Shaping an antibody Fv against a PH domain-containing protein

Target, a PH domain-containing protein from a Thermoleophilaceae bacterium: MDTRTVLGELGDLVEESEEVLDMAAGINAGHDGVIVVTDRRLVFIAPRRKLSLRHDKVTSVEVKGRRLGTRIVVSLPEGRTTFSGIRQRHANDLAELVRERTPAAG

Starting Fv: VH: EVQLVESGGGLVKPGGSLKLSCAVSGFTLSKYAMSWIRQTPENRLEWVASIDDEGDDTYYPDSVKGRFTISRDNAKNTLFLQMSSLGSEDTAMYYCARRLNLRGFPPSLGVFRYWGPGTSVTVSS VL: DVQMTQSTSSLSASLGDRVTISCRASQDVLTLVNWYQQKPGGTVKLLIYYAKLLRSGVPSRFSGRGSGTDFSLTITNLEREDIATYFCQQGYDSPWTFGGGTKLEIK

Modelled complex:
């Protein structure tokens, strides 16, 4: 319904020179919205939910489940959050982009 | 480094056919929606074909529908545009472009992030 | 179809100037307007997407504004490398349409 409208708010959540790498429709905390991966962070935008997770704060990204149950689970030092409503292929692609920009555990 | 290199342009008579190629490197072709855009001799830019990453669905404006076919060979990292029933209105520089993906969304969003240098098509009677 | 109009087809300015290029959509396209640069003899490059987001590597002297039907691209501190044609384009609805372009020249 409002995917185009919520994308208009992206400029309020990312820096002017920050580059959007990939996007997908998805669900977070029961809200239908857009998952956006930039060169610096993973952002979720919905009419009544906005989330911003810097790549350098992410401890792990896992893709779990199959088909209709596919989820992206993002872990941070203080907890974790889950994105759903995503096809497995797309979830894998988004997760890979985030992992590439997450510090090594080493 | 993302690179797109078009080829296969040339001179063709009205009613003829031509197949354009776009060799890509620096990314996995199958992961991205791709498009062809042309630039007429009057410098107008016109979108002419798209192929989505999901299910390989294809889309065309009415001006070329039925005459142009976009396709790709992911194993060879190559995008194609098959053109048939060409007329003078199809004379243009043809560009291959990689789109910014919005997955799980209809192809109504068009951001053409990377463009090749283009290949020239001239339809001359 | 959505028509995109750049009323100024050619613009001449001096080095160091601030220039603004306008673009109008025939219907509400929200913020889904992109700007492209084509230098003489060169290919097309994305500068700005979704009205105001800069593509990585684009100098900060480029900026975009607008929503709805009226959009603009502003270049400050104009440099010789900015000699190009600038196109707006709506990404809201298929067919994705471009403006006619504004050719920028340096005196």

The site combined helices, strands and loops. The heavy chain's CDR-H3 lay along the target strand from L21 to A25, while CDR-H1 and CDR-H2 faced the charged stretch from R87 to E96. The light chain covered the helix from T3 to D12 and the loop after it. Below, antibody residues are marked heavy or light and numbered sequentially along each chain; unmarked residues belong to the target. No assay was run, so all structures and effects on binding are model predictions.

The first variant was heavy K31H/heavy R103H/light S56K. The lysine had formed salt bridges with D93 and E96, the arginine with D22 and D93, and the serine had hydrogen-bonded to E19. Predicted binding was on par with the start, which remained the working design. Both histidines made hydrogen bonds in place of salt bridges, and light K56 rested against E19. Heavy H103 also kept the arginine's backbone pairing with M23 and A25, which may have cushioned the lost charge.

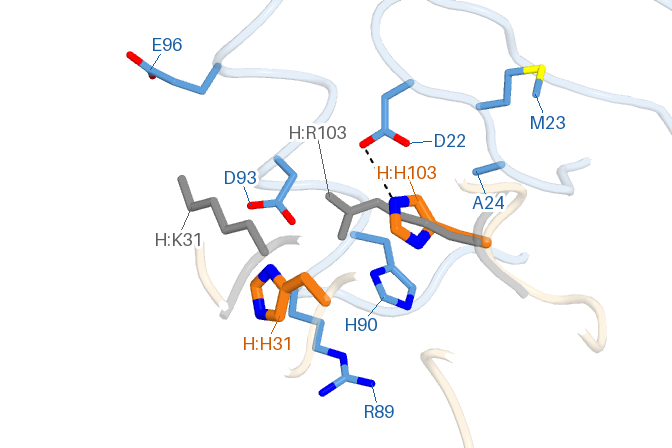
Heavy R103H and heavy K31H near D22, H90 and D93, with old side chains gray, new ones orange and target residues blue. Only one of the repeated predictions is pictured each time, with dashes for its possible hydrogen bonds; the discussion ignores those that don't recur across predictions.

Heavy L100M changed a CDR-H3 leucine that lay against V20 and M23. The predicted outcome was no real change in binding. Methionine touched the same residues, suggesting that another aliphatic side chain could serve.

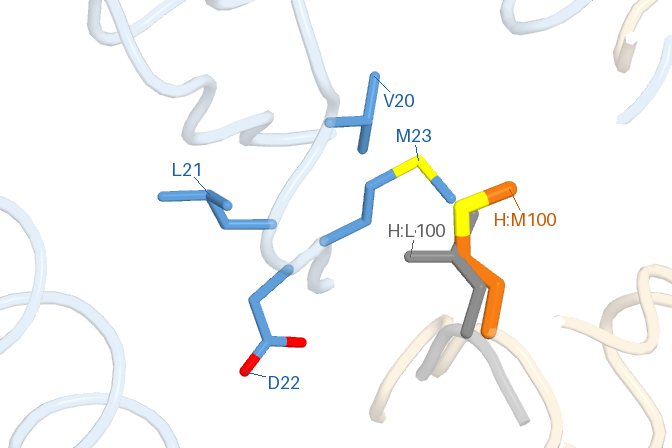
Heavy L100M beside V20 and M23.

Heavy K31R exchanged the CDR-H1 lysine that bridged D93 and E96. Computed binding held steady. Arginine kept only the D93 bridge, so the E96 pairing probably contributed little.

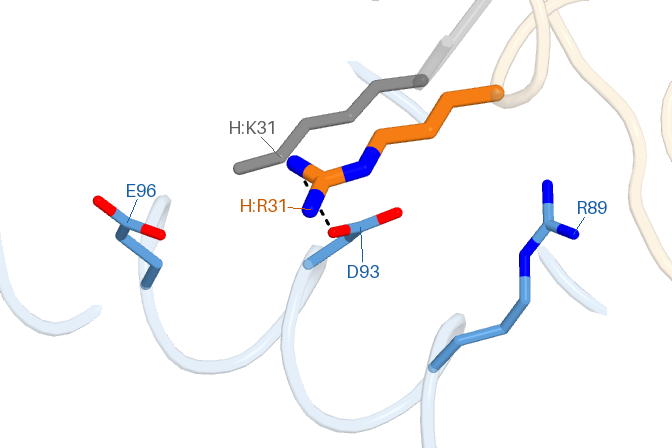
Heavy K31R with R89, D93 and E96.

Light Y49H replaced a framework tyrosine that leaned on V20 and hydrogen-bonded to its backbone. The mutation was predicted to weaken binding. Histidine kept both interactions, but heavy R113 lost its bond to V20 and light K52 its bridge to D12. The smaller ring may have unsettled its surroundings.

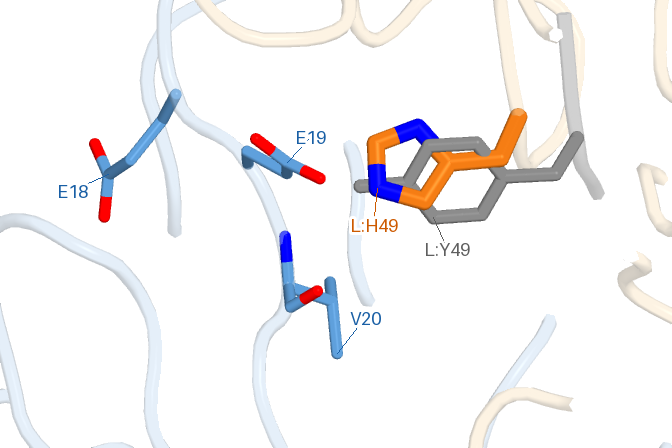
Light Y49H beside E19 and V20.

Light Y92L altered a CDR-L3 residue that lay against R4 and bonded to it through the backbone. Modelled binding trailed that of the working design. Leucine still touched R4, but the hydrogen bond disappeared, as did the contact between light L32 and R4. The ring probably helped position that arginine.

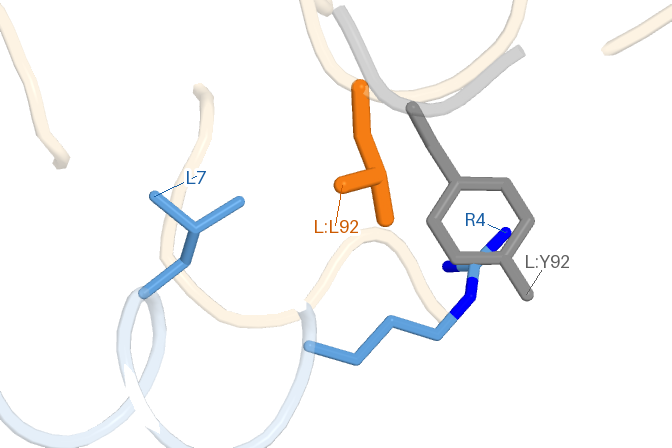
Light Y92L with R4 and L7.

Heavy K31Y put a neutral ring in place of the partner of D93 and E96. This variant was expected to bind about as tightly as the working design. Tyrosine only grazed R89 and D93, implying that neither salt bridge was essential.

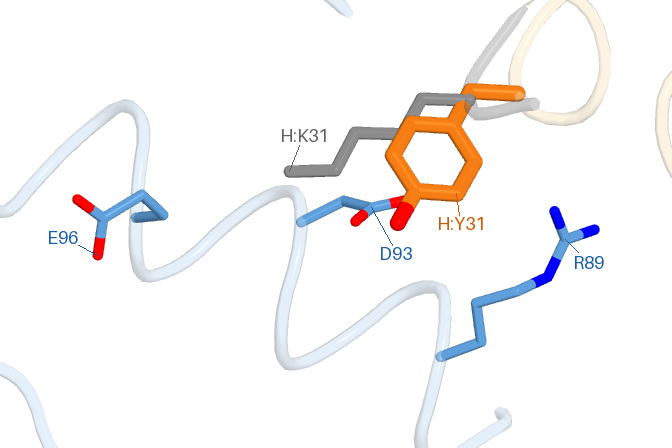
Heavy K31Y near R89, D93 and E96.

Light Y49N gave the position against V20 a short amide. The computed outcome was a large loss of binding. Asparagine scarcely reached V20, and light Y50 lost contact with M23. Together with the histidine result, this suggested that tyrosine's bulk mattered on this hydrophobic patch.

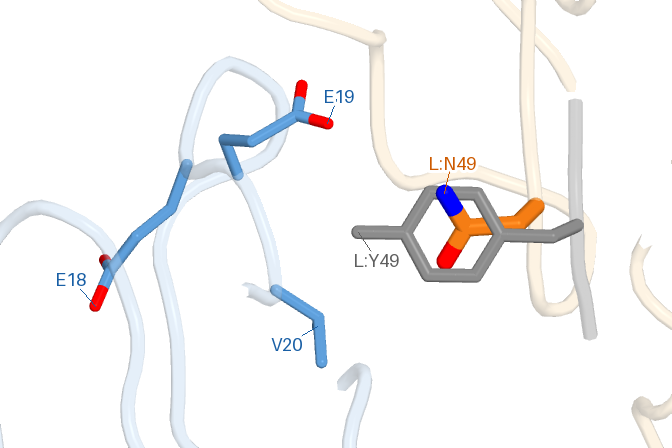
Light Y49N with E18, E19 and V20.

Heavy R103M/light L54Y/light S56N changed the arginine bridging D22 and D93, plus CDR-L2 residues touching E16 and E19, respectively. Predicted binding was far lower. Both light positions kept their contacts, whereas heavy M103 touched D22, H90 and L94 without salt bridges or backbone pairing to M23 and A25. Since histidine had preserved that pairing, its loss was a plausible cause, though no mutation was tested alone.

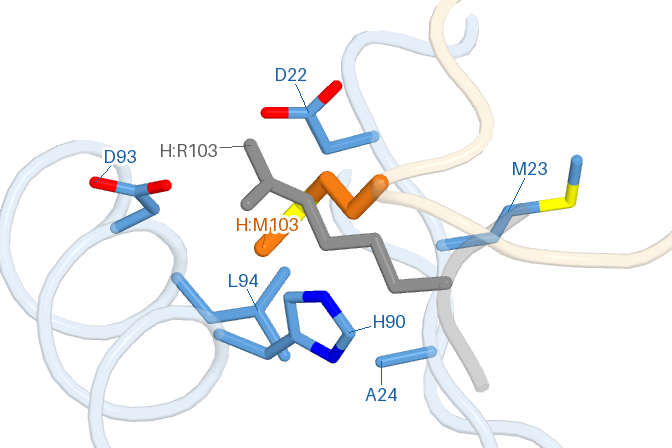
Heavy R103M among D22, H90, D93 and L94.

Heavy E54N/heavy R103L/light L53M replaced a glutamate bridging R87, the same arginine, and a leucine against L10. Together they were predicted to weaken binding greatly. The complex could not be modelled reliably, leaving no contacts to explain the result.

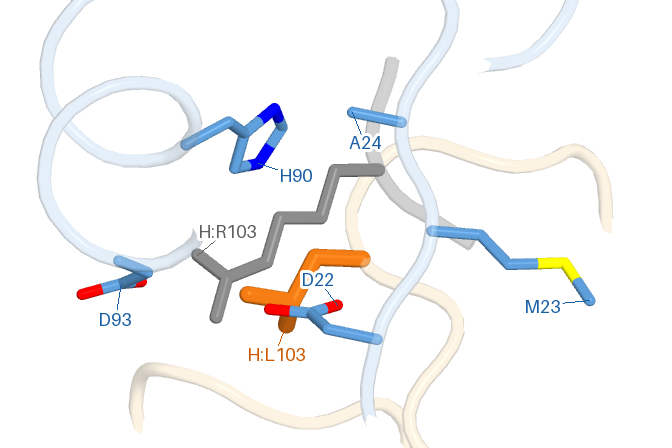
Heavy R103L with D22, H90 and D93.

Heavy L100Y enlarged the leucine lying on V20 and M23. Computed binding fell behind that of the working design. Tyrosine kept V20 but lost M23, so its rigid ring apparently fitted less well than leucine or methionine.

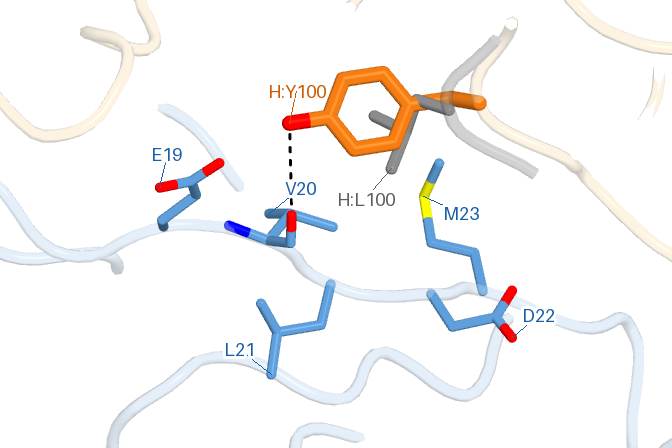
Heavy L100Y near V20 and M23.

Light L32E made an acid of the CDR-L1 leucine resting on R4. The variant was predicted to bind far more loosely, although glutamate kept that contact and added a salt bridge to R4. Stripping water from the carboxylate may have cost more than the ion pair repaid.

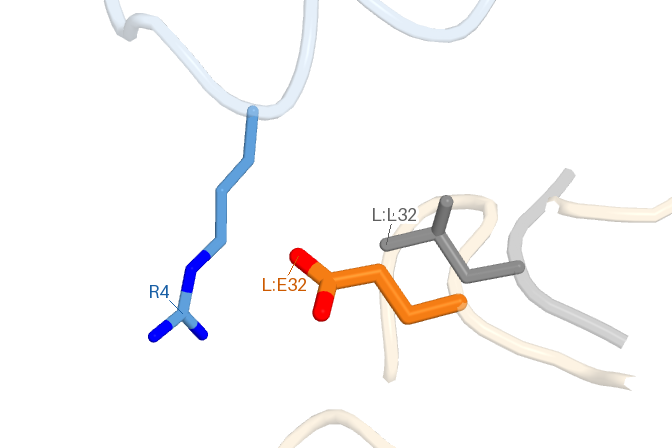
Light L32E beside R4.

Heavy S30D/heavy E54D/light L53V changed a serine whose backbone bonded to R89, the glutamate against R87 and H90, and the leucine on L10. The predicted outcome was a gain in binding, and this became the working design. Heavy D30 added a salt bridge to R89, heavy D54 kept the one to R87, and light V53 reached V14 as well as L10. Extra negative charge near the basic patch and a better hydrophobic fit could both have helped.

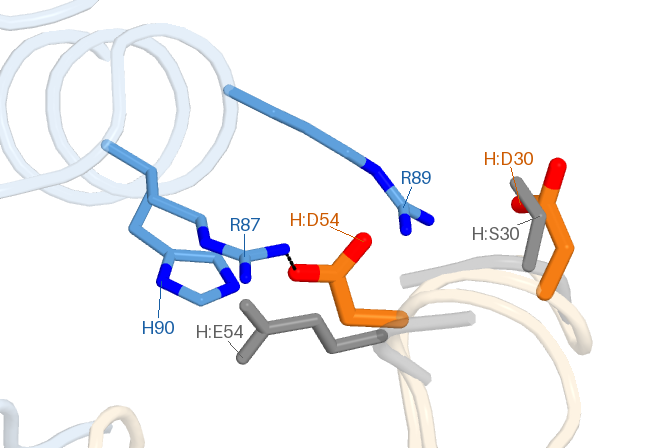
Heavy E54D and heavy S30D with R87, R89 and H90.

Heavy R113Y replaced a CDR-H3 arginine that bridged E19 and bonded to the V20 backbone. Modelled binding was higher, and the mutation was carried forward. Tyrosine merely brushed those residues, so the contacts did not explain the gain.

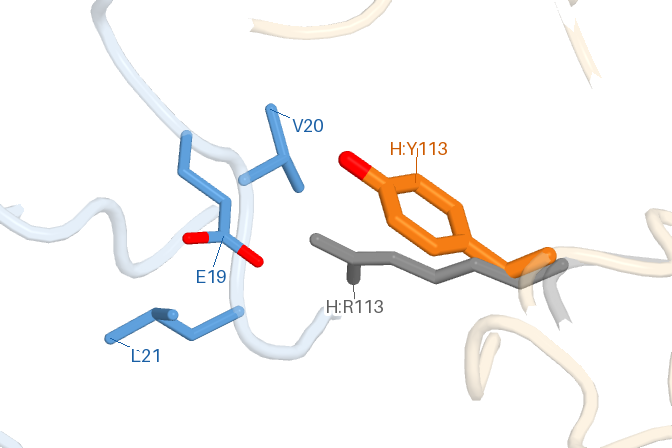
Heavy R113Y near E19, V20 and L21.

Heavy Y114L/light T31D/light Y49W altered a tyrosine bonded to E19, a threonine bonded to the G8 backbone, and the tyrosine on V20. The computed effect was to weaken binding sharply. The first two positions lost steady contact, tryptophan spread across L10, V20 and M23, and light L30 and light L32 came off R4. The larger ring might have displaced the light chain, but the mutations' effects could not be separated.

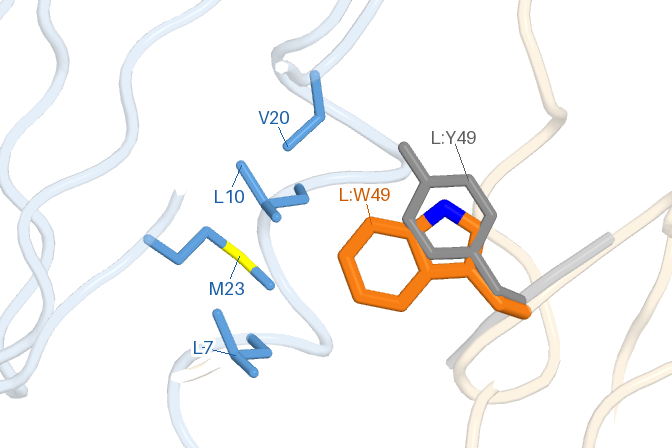
Light Y49W among L7, L10, V20 and M23.

Light V53L restored leucine where valine now touched L10, G11 and V14. Predicted binding trailed that of the working design, showing that valine itself contributed in this background. Leucine touched the same residues, so the difference perhaps lay in how snugly the shorter side chain sat.

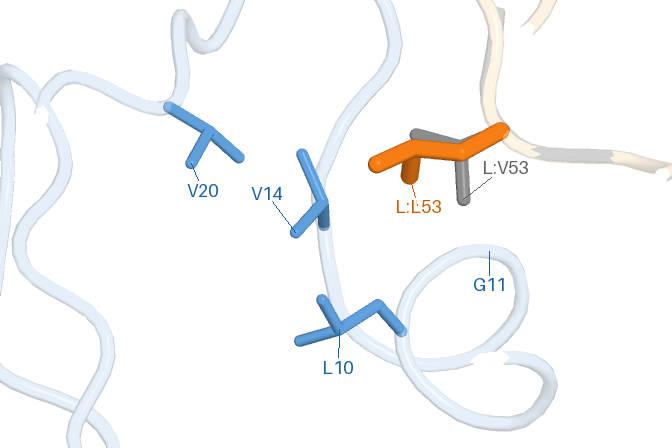
Light V53L with L10, G11 and V14.

Heavy V111P changed a CDR-H3 residue with no lasting target contact. The variant was predicted to bind more tightly and became the working design. Proline made no steady contact either, but heavy L100 gained L21 and heavy D53 bonded to H90. Because proline restricts the backbone, it may have favored the loop's bound shape.

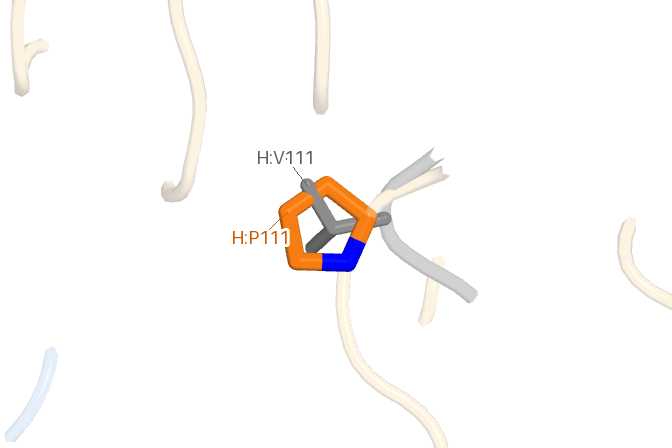
Close-up of heavy V111P.

The best design overall carried heavy S30D/E54D/V111P/R113Y and light L53V, and was predicted to bind far better than the start.

Final Fv: VH: EVQLVESGGGLVKPGGSLKLSCAVSGFTLDKYAMSWIRQTPENRLEWVASIDDDGDDTYYPDSVKGRFTISRDNAKNTLFLQMSSLGSEDTAMYYCARRLNLRGFPPSLGPFYYWGPGTSVTVSS VL: DVQMTQSTSSLSASLGDRVTISCRASQDVLTLVNWYQQKPGGTVKLLIYYAKVLRSGVPSRFSGRGSGTDFSLTITNLEREDIATYFCQQGYDSPWTFGGGTKLEIK

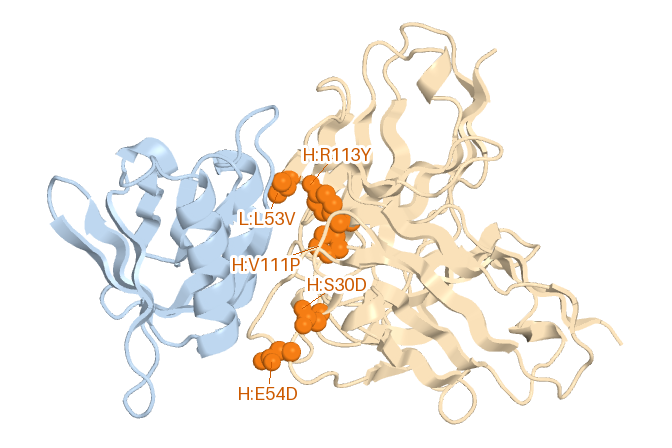
The final complex, with the target pale blue, the binder pale orange and the mutated side chains as orange spheres.

The predictions favored a CDR-H3 paired with the target strand at M23 and A25. Arginine at heavy 103 supported this pairing, as did histidine, whereas combinations containing methionine or leucine there fared badly. Heavy 100 suited leucine or methionine over tyrosine, while proline at heavy 111 and tyrosine at heavy 113 helped with little or no direct contact. Aspartates at heavy 30 and 54 matched the basic patch around R87 and R89, though neither was tested alone, and heavy 31 tolerated varied side chains.

On the light chain, the predictions favored uncharged side chains of the proper size: tyrosine at light 49 against V20, valine at light 53 against L10 and V14, and leucine at light 32 with tyrosine at light 92 around R4. They argued against shrinking either tyrosine, and against trading the leucine at light 32 for an acid, even one that formed a salt bridge.